# Designing a minibinder against a Mut7-C domain-containing protein

The target was the ubiquitin Mut7-C domain-containing protein from Desulfobacterales, possibly just one domain of it.

Target sequence: MTAMALQLTVKLYGTLDKWVPGYQHESGCVVHLQASSTVADLIGQLGIPPRSVGIVSVNGRMARKADLLPDRAVVKVFHPIFGG

Starting binder sequence: SEAERRQASADVRNAAEALSNLHKLLERVLREQAAGPSDELDEMVRMLREAIRGYGATHRRFLRRRAILNQ

Structure prediction before any mutation:
Amino acid sequence: MTAMALQLTVKLYGTLDKWVPGYQHESGCVVHLQASSTVADLIGQLGIPPRSVGIVSVNGRMARKADLLPDRAVVKVFHPIFGG
Amino acid sequence: SEAERRQASADVRNAAEALSNLHKLLERVLREQAAGPSDELDEMVRMLREAIRGYGATHRRFLRRRAILNQ
């Protein structure tokens, strides 16, 4: 088997931690994905409903759901803020 | 309860950390926008300002809740 997995550090903001059992606020969580995985793949792996995801940053830059994830990325996920 | 106070403090920290990260993202996008305006950058700025507004309101609500629980 190849060892071409991605290792990602994910930090969740807002109420998103409720979707991820065992999430630690201080350290976030470490997630492993196959190579060539996207932001959307990560969100699915975590079990977070897509409509509960607002802004996503990857290594300090805004990212889109189709964007590929670099290995060892720090991914920050923010709950959406809908207007009233 | 002590559990409620601990959770309220964590909520305040989470919102404050979110705001700090969102402001850093906004500063970067604003620098890029100043160097070369585009519709994509304009939309990014709008999204970030909206998120900062929302997390700001949430942060203030959590601060009030923590203050009440500590009385």

All structures and binding outcomes here are predictions drawn from modelled interfaces, not measurements.

## Helix 1 and the target's Tyr13

With the change Glu17→Gly in the binder's first helix, the complex was predicted to weaken greatly. Glu17 had lain against the target's Tyr13 and hydrogen-bonded to it, whereas the variant could not be placed on the target with confidence. Glycine has no side chain to offer the tyrosine and also tends to destabilize helices, so either effect may have contributed.

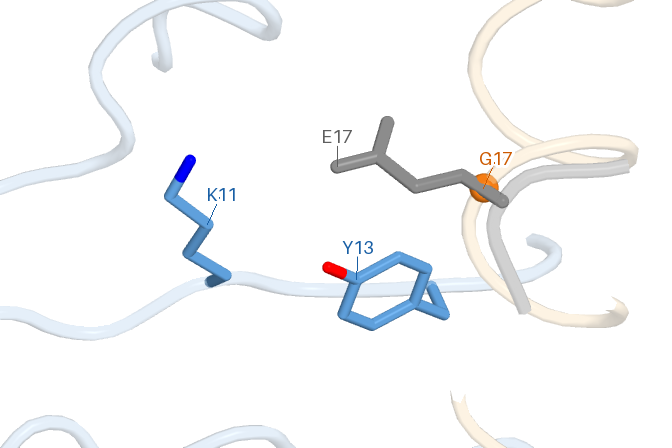
Glu17→Gly near the target's Lys11 and Tyr13, with the old side chain in gray, the new residue in orange and target residues in blue. Throughout, dashed lines are the polar contacts of just the one model drawn; the text goes by what most predictions agree on, which may be fewer bonds.

Next to the starting design, the Ala18→Trp variant was predicted to bind far worse. The binder's Ala18 had rested against the target's Tyr13 and Phe78, and with tryptophan there no reliable binding arrangement emerged. When a lone methyl group already reaches the neighboring rings, the surfaces are close together, and a bulky indole probably had nowhere to go.

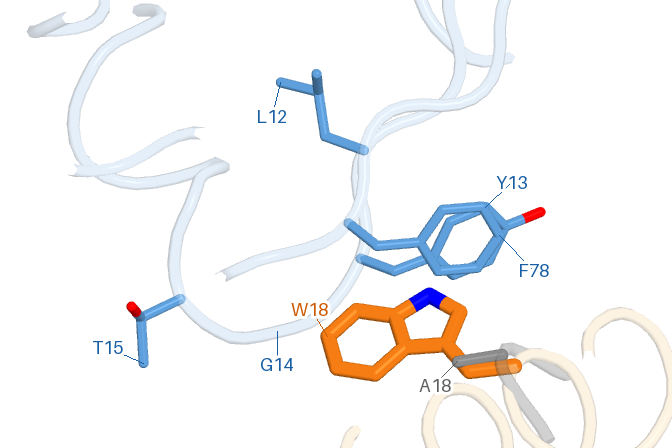
Ala18→Trp, laid onto the earlier design's pose, with the target's Leu12, Tyr13, Gly14, Thr15 and Phe78.

## The contact face of helix 2

For Met44→Lys, in the binder's second helix, predicted binding was stronger than that of the starting design. Methionine had touched the target's Met62, and lysine did the same, as its long hydrocarbon stem allows. The contacts did not explain the gain, though a charged tip may suit a position partly open to water. This variant became the best design so far, and Lys44 was carried forward.

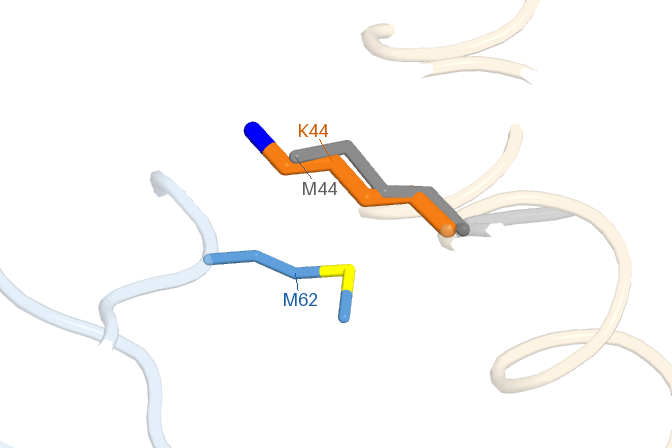
Met44→Lys beside the target's Met62.

Owing to Tyr55→Arg, the modelled complex weakened. The binder's Tyr55 had lain against the target's Gly14, Phe78 and Ile81 and formed hydrogen bonds to the backbone of Tyr13 and His79. Arginine kept the bond to His79 and touched His79 and Ile81, but no longer reached Tyr13, Gly14 or Phe78. A flexible, charged chain was probably a poor substitute for a broad ring on this largely nonpolar surface.

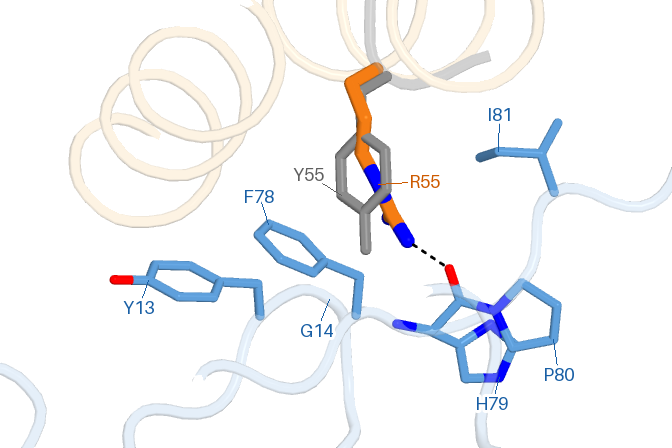
Tyr55→Arg among the target's Tyr13, Gly14, Phe78, His79, Pro80 and Ile81.

Compared with the best design so far, the Leu48→Tyr variant was expected to bind much more weakly. Like leucine, tyrosine contacted the target's Ile55 and Met62. Elsewhere, the binder's Leu25 lost touch with Met62, while its Glu17 gained a salt bridge to the target's Lys11. The larger, more polar side chain may have disturbed the fit around Met62, at a cost the new salt bridge did not cover.

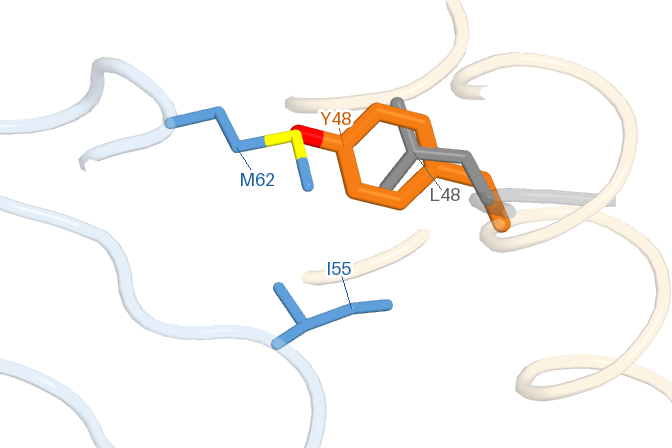
Leu48→Tyr against the target's Ile55 and Met62.

## The center of the interface and its surroundings

The Glu17→Arg variant had far weaker predicted binding than the best design so far. In that design, Glu17 simply leaned on the target's Tyr13, and arginine did so too, although the binder's Leu25 lost contact with the target's Gly60. Charge offered a plausible reason, since the change put a positive group near the target's Lys11. Taken with the glycine result, this suggested that position 17 benefited from an acidic side chain.

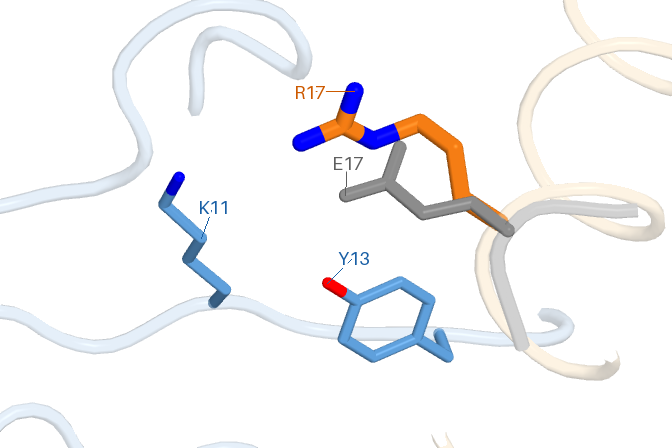
Glu17→Arg near the target's Lys11 and Tyr13.

The change Leu48→Lys sharply weakened the modelled complex. Leucine had touched both Ile55 and Met62 of the target, while lysine touched only Met62. The binder's Leu25 also came away from the target's Gly60 and Met62, and its Glu32 lost a salt bridge to the target's Arg61. Unlike position 44, this site seemed unable to accommodate a charge, perhaps because it was more enclosed by nonpolar groups.

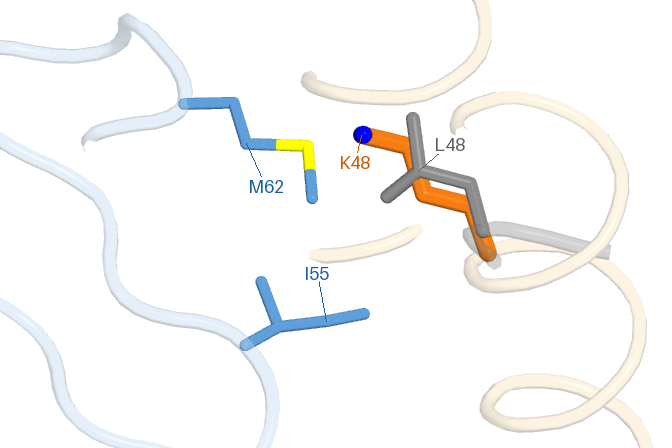
Leu48→Lys against the target's Ile55 and Met62.

Set beside the best design so far, the Leu22→Lys variant was predicted to bind far worse. Leu22, on the binder's first helix, had sat against the target's Ile55 and Phe78, and the variant yielded no trustworthy model of the complex. The likely penalty was that of taking a charged amine out of water and pressing it against hydrophobic side chains.

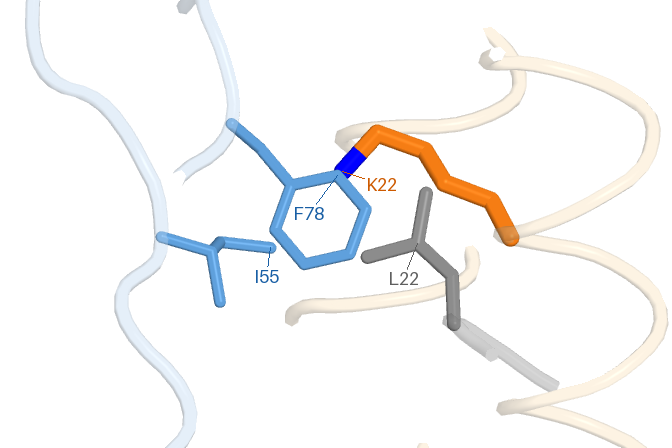
Leu22→Lys near the target's Ile55 and Phe78.

With Glu50→Arg, on the binder's second helix, computed binding was stronger than that of the best design so far. Neither residue made a lasting contact with the target, but the binder's Glu17 gained a salt bridge to the target's Lys11. Any benefit was presumably indirect, perhaps through the binder's own charge balance, and the contacts left the cause open. This variant, carrying both Lys44 and Arg50, became the best design so far.

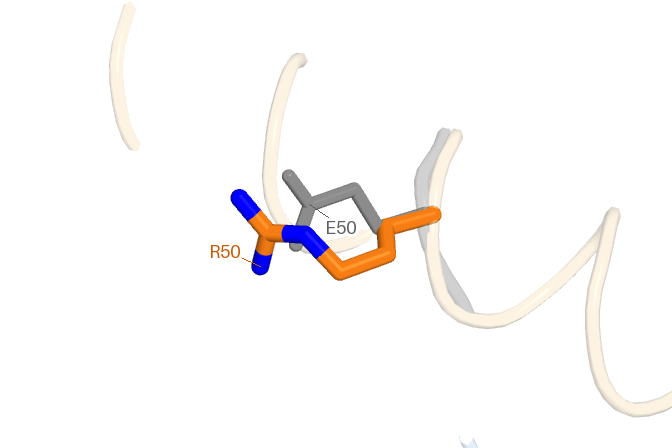
Glu50→Arg, with no target residue close enough to be drawn.

## Helix 1 along the target's strands

After Leu22→Phe, the complex was predicted to hold about as well as before, and Leu22 was retained. In the best design so far, leucine touched the target's Phe78, while phenylalanine reached Ile55 as well. However, the salt bridge between the binder's Glu17 and the target's Lys11 disappeared, as did hydrogen bonds from the binder's Asn21 and Tyr55 to the target's Tyr13. Extra nonpolar contact may have roughly balanced those polar losses.

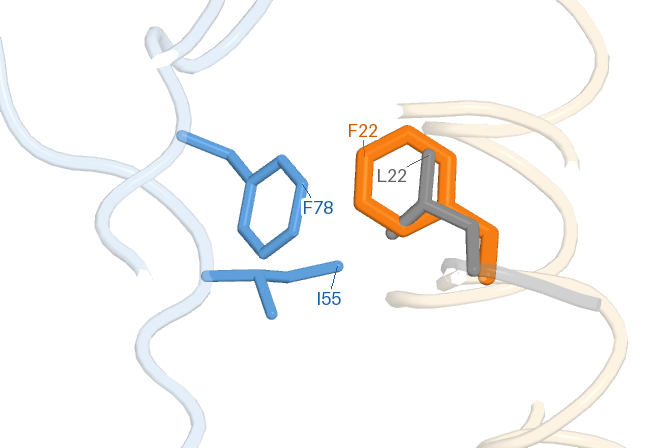
Leu22→Phe near the target's Ile55 and Phe78.

The Asn14→Leu variant and the best design so far were expected to bind about equally well, so Asn14 stayed. The binder's asparagine had touched the target's Tyr13 and hydrogen-bonded to the backbone of Leu12 and Gly14. Leucine, whose side chain cannot form such bonds, settled against the target's His25 instead. Those hydrogen bonds thus appeared replaceable, possibly because water can satisfy the same backbone groups.

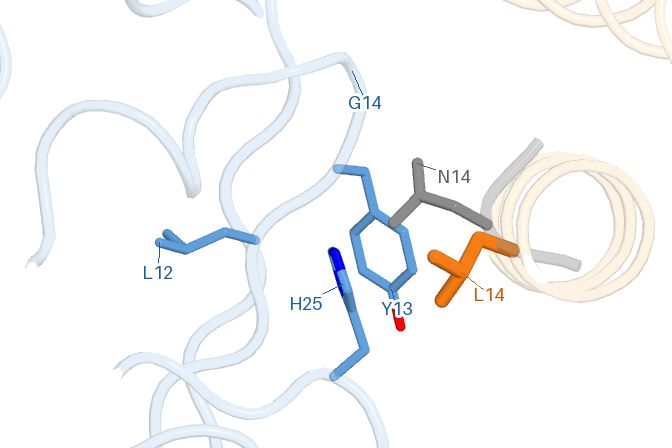
Asn14→Leu among the target's Leu12, Tyr13, Gly14 and His25.

Predicted binding for Leu22→Gly was weaker than that of the best design so far. Leucine's contact with the target's Phe78 vanished, and glycine made no steady contact in its place. The binder's Glu17 and Asn21 also lost their hydrogen bonds to the target's Tyr13, and Glu17 lost its salt bridge to Lys11. Across the variants, position 22 seemed to want hydrophobic bulk, with an empty space costing less than a charge.

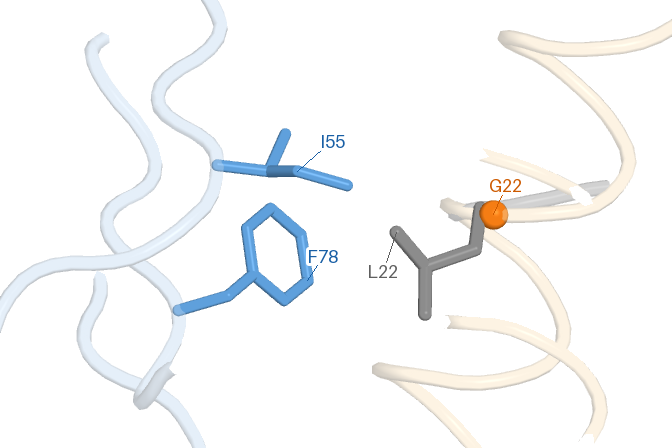
Leu22→Gly near the target's Ile55 and Phe78.

Owing to Leu25→Trp, the complex suffered a large drop in predicted strength. The binder's Leu25 had nestled against the target's Ser57, Gly60, Arg61 and Met62, and tryptophan exchanged Gly60 for Ile55. Meanwhile, the binder's Leu48 lost contact with that same Ile55, and its Asn21 no longer touched the target's Phe78. The indole probably crowded out its neighbors, illustrating that a larger hydrophobic residue need not make a better fit.

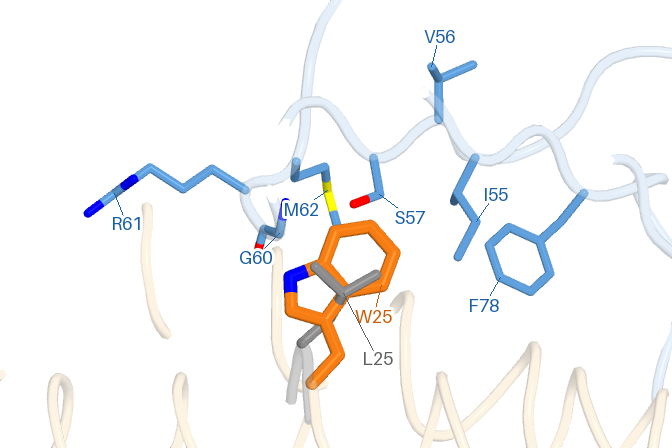
Leu25→Trp among the target's Ile55, Val56, Ser57, Gly60, Arg61, Met62 and Phe78.

Next to the best design so far, the Asn21→Glu variant was predicted to bind about equally well, and it was not adopted. The binder's Asn21 had hydrogen-bonded to the target's Tyr13 and Lys76 while lying against Lys76 and Phe78. Glutamate kept the packing but traded the hydrogen bonds for a salt bridge to Lys76. The exchange may have been even because a charged group pays more to shed water, offsetting its attraction to lysine.

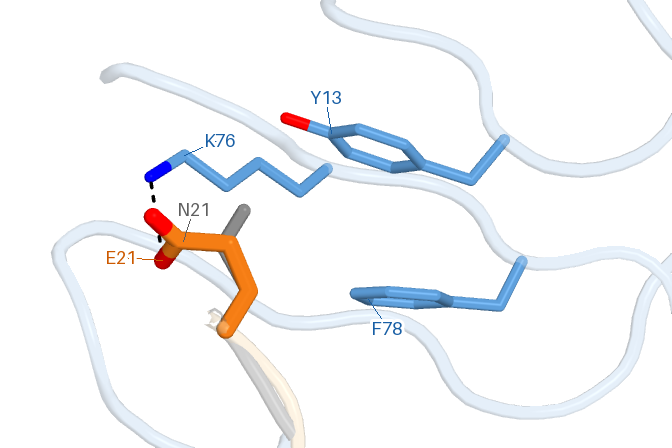
Asn21→Glu beside the target's Tyr13, Lys76 and Phe78.

## Contacts around the target's loops

For Tyr55→Phe, computed binding was on par with that of the best design so far, which kept its tyrosine. Without the hydroxyl, the hydrogen bonds to the backbone of the target's Tyr13 and His79 were gone. The ring still lay against Tyr13, Gly14, Phe78 and Ile81, and now touched His79 too. The binder's Met47 and Arg50 also gained contacts with the target's Ile55 and Ile81, respectively. Since arginine had kept a hydrogen bond yet fared worse, the ring appeared to matter more than the hydroxyl.

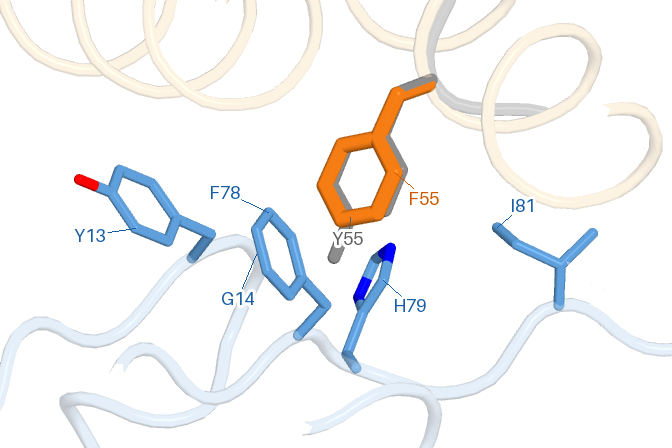
Tyr55→Phe among the target's Tyr13, Gly14, Phe78, His79 and Ile81.

The change Leu48→Ile left the modelled complex about as strong as before and was not carried forward. Isoleucine kept leucine's contact with the target's Met62 but not with Ile55, and the binder's Leu25 slipped off the target's Gly60. Lysine had lost these contacts too, so they alone were unlikely to explain its result. What set isoleucine apart from both lysine and tyrosine was its compact, wholly nonpolar side chain, which left Leu25 touching Met62.

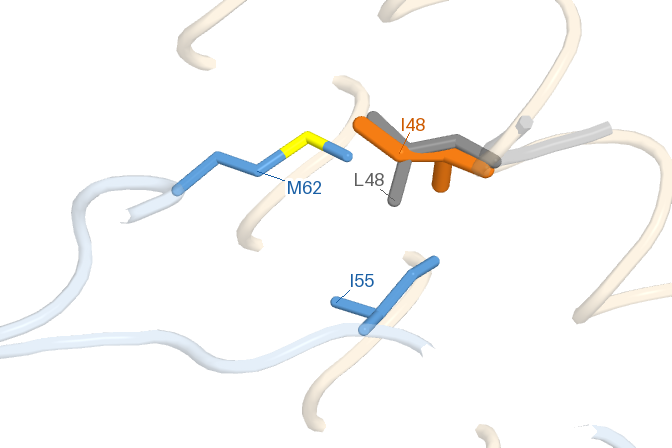
Leu48→Ile near the target's Ile55 and Met62.

Relative to the best design so far, the Arg28→His variant was expected to bind about as well, and Arg28 remained. This helix 1 arginine had hydrogen-bonded to the backbone of the target's Gly60, but also lay against the like-charged Arg61. Histidine, usually neutral, kept touching Arg61 and hydrogen-bonded to it instead. Relief from repulsion may have been offset by losing the backbone bond.

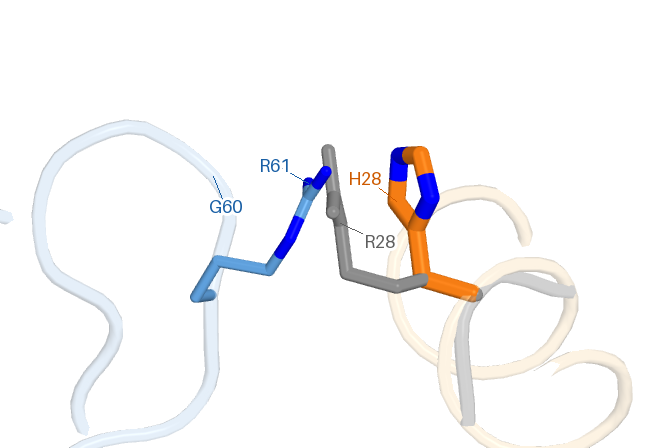
Arg28→His beside the target's Gly60 and Arg61.

## The interface as a whole

The best design overall carried Met44→Lys and Glu50→Arg. It was predicted to bind far better than the starting design, and its interface was modelled with confidence.

Final binder sequence: SEAERRQASADVRNAAEALSNLHKLLERVLREQAAGPSDELDEKVRMLRRAIRGYGATHRRFLRRRAILNQ

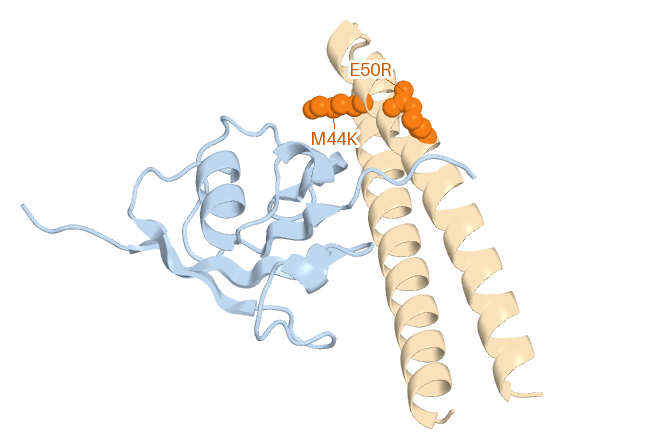
The final complex, with the target in pale blue, the binder in pale orange and the side chains that differ from the start as orange spheres.

The predictions favored a closely fitted nonpolar core over the target's Tyr13, Ile55, Met62 and Phe78. On the binder, that meant a small residue at 18, leucine or phenylalanine at 22, leucine at 25, leucine or isoleucine at 48, and an aromatic ring at 55. Around this core, they favored glutamate at 17, near the target's Lys11 and Tyr13, along with lysine at 44 and arginine at 50, whose benefits had no clear source in their own contacts. Binder positions 14, 21 and 28 each tolerated an alternative way of meeting the target.

The choices to avoid, by these predictions, were excess bulk at binder positions 18, 25 and 48, positive charge at 17, 22, 48 and 55, and glycine at 17 or 22.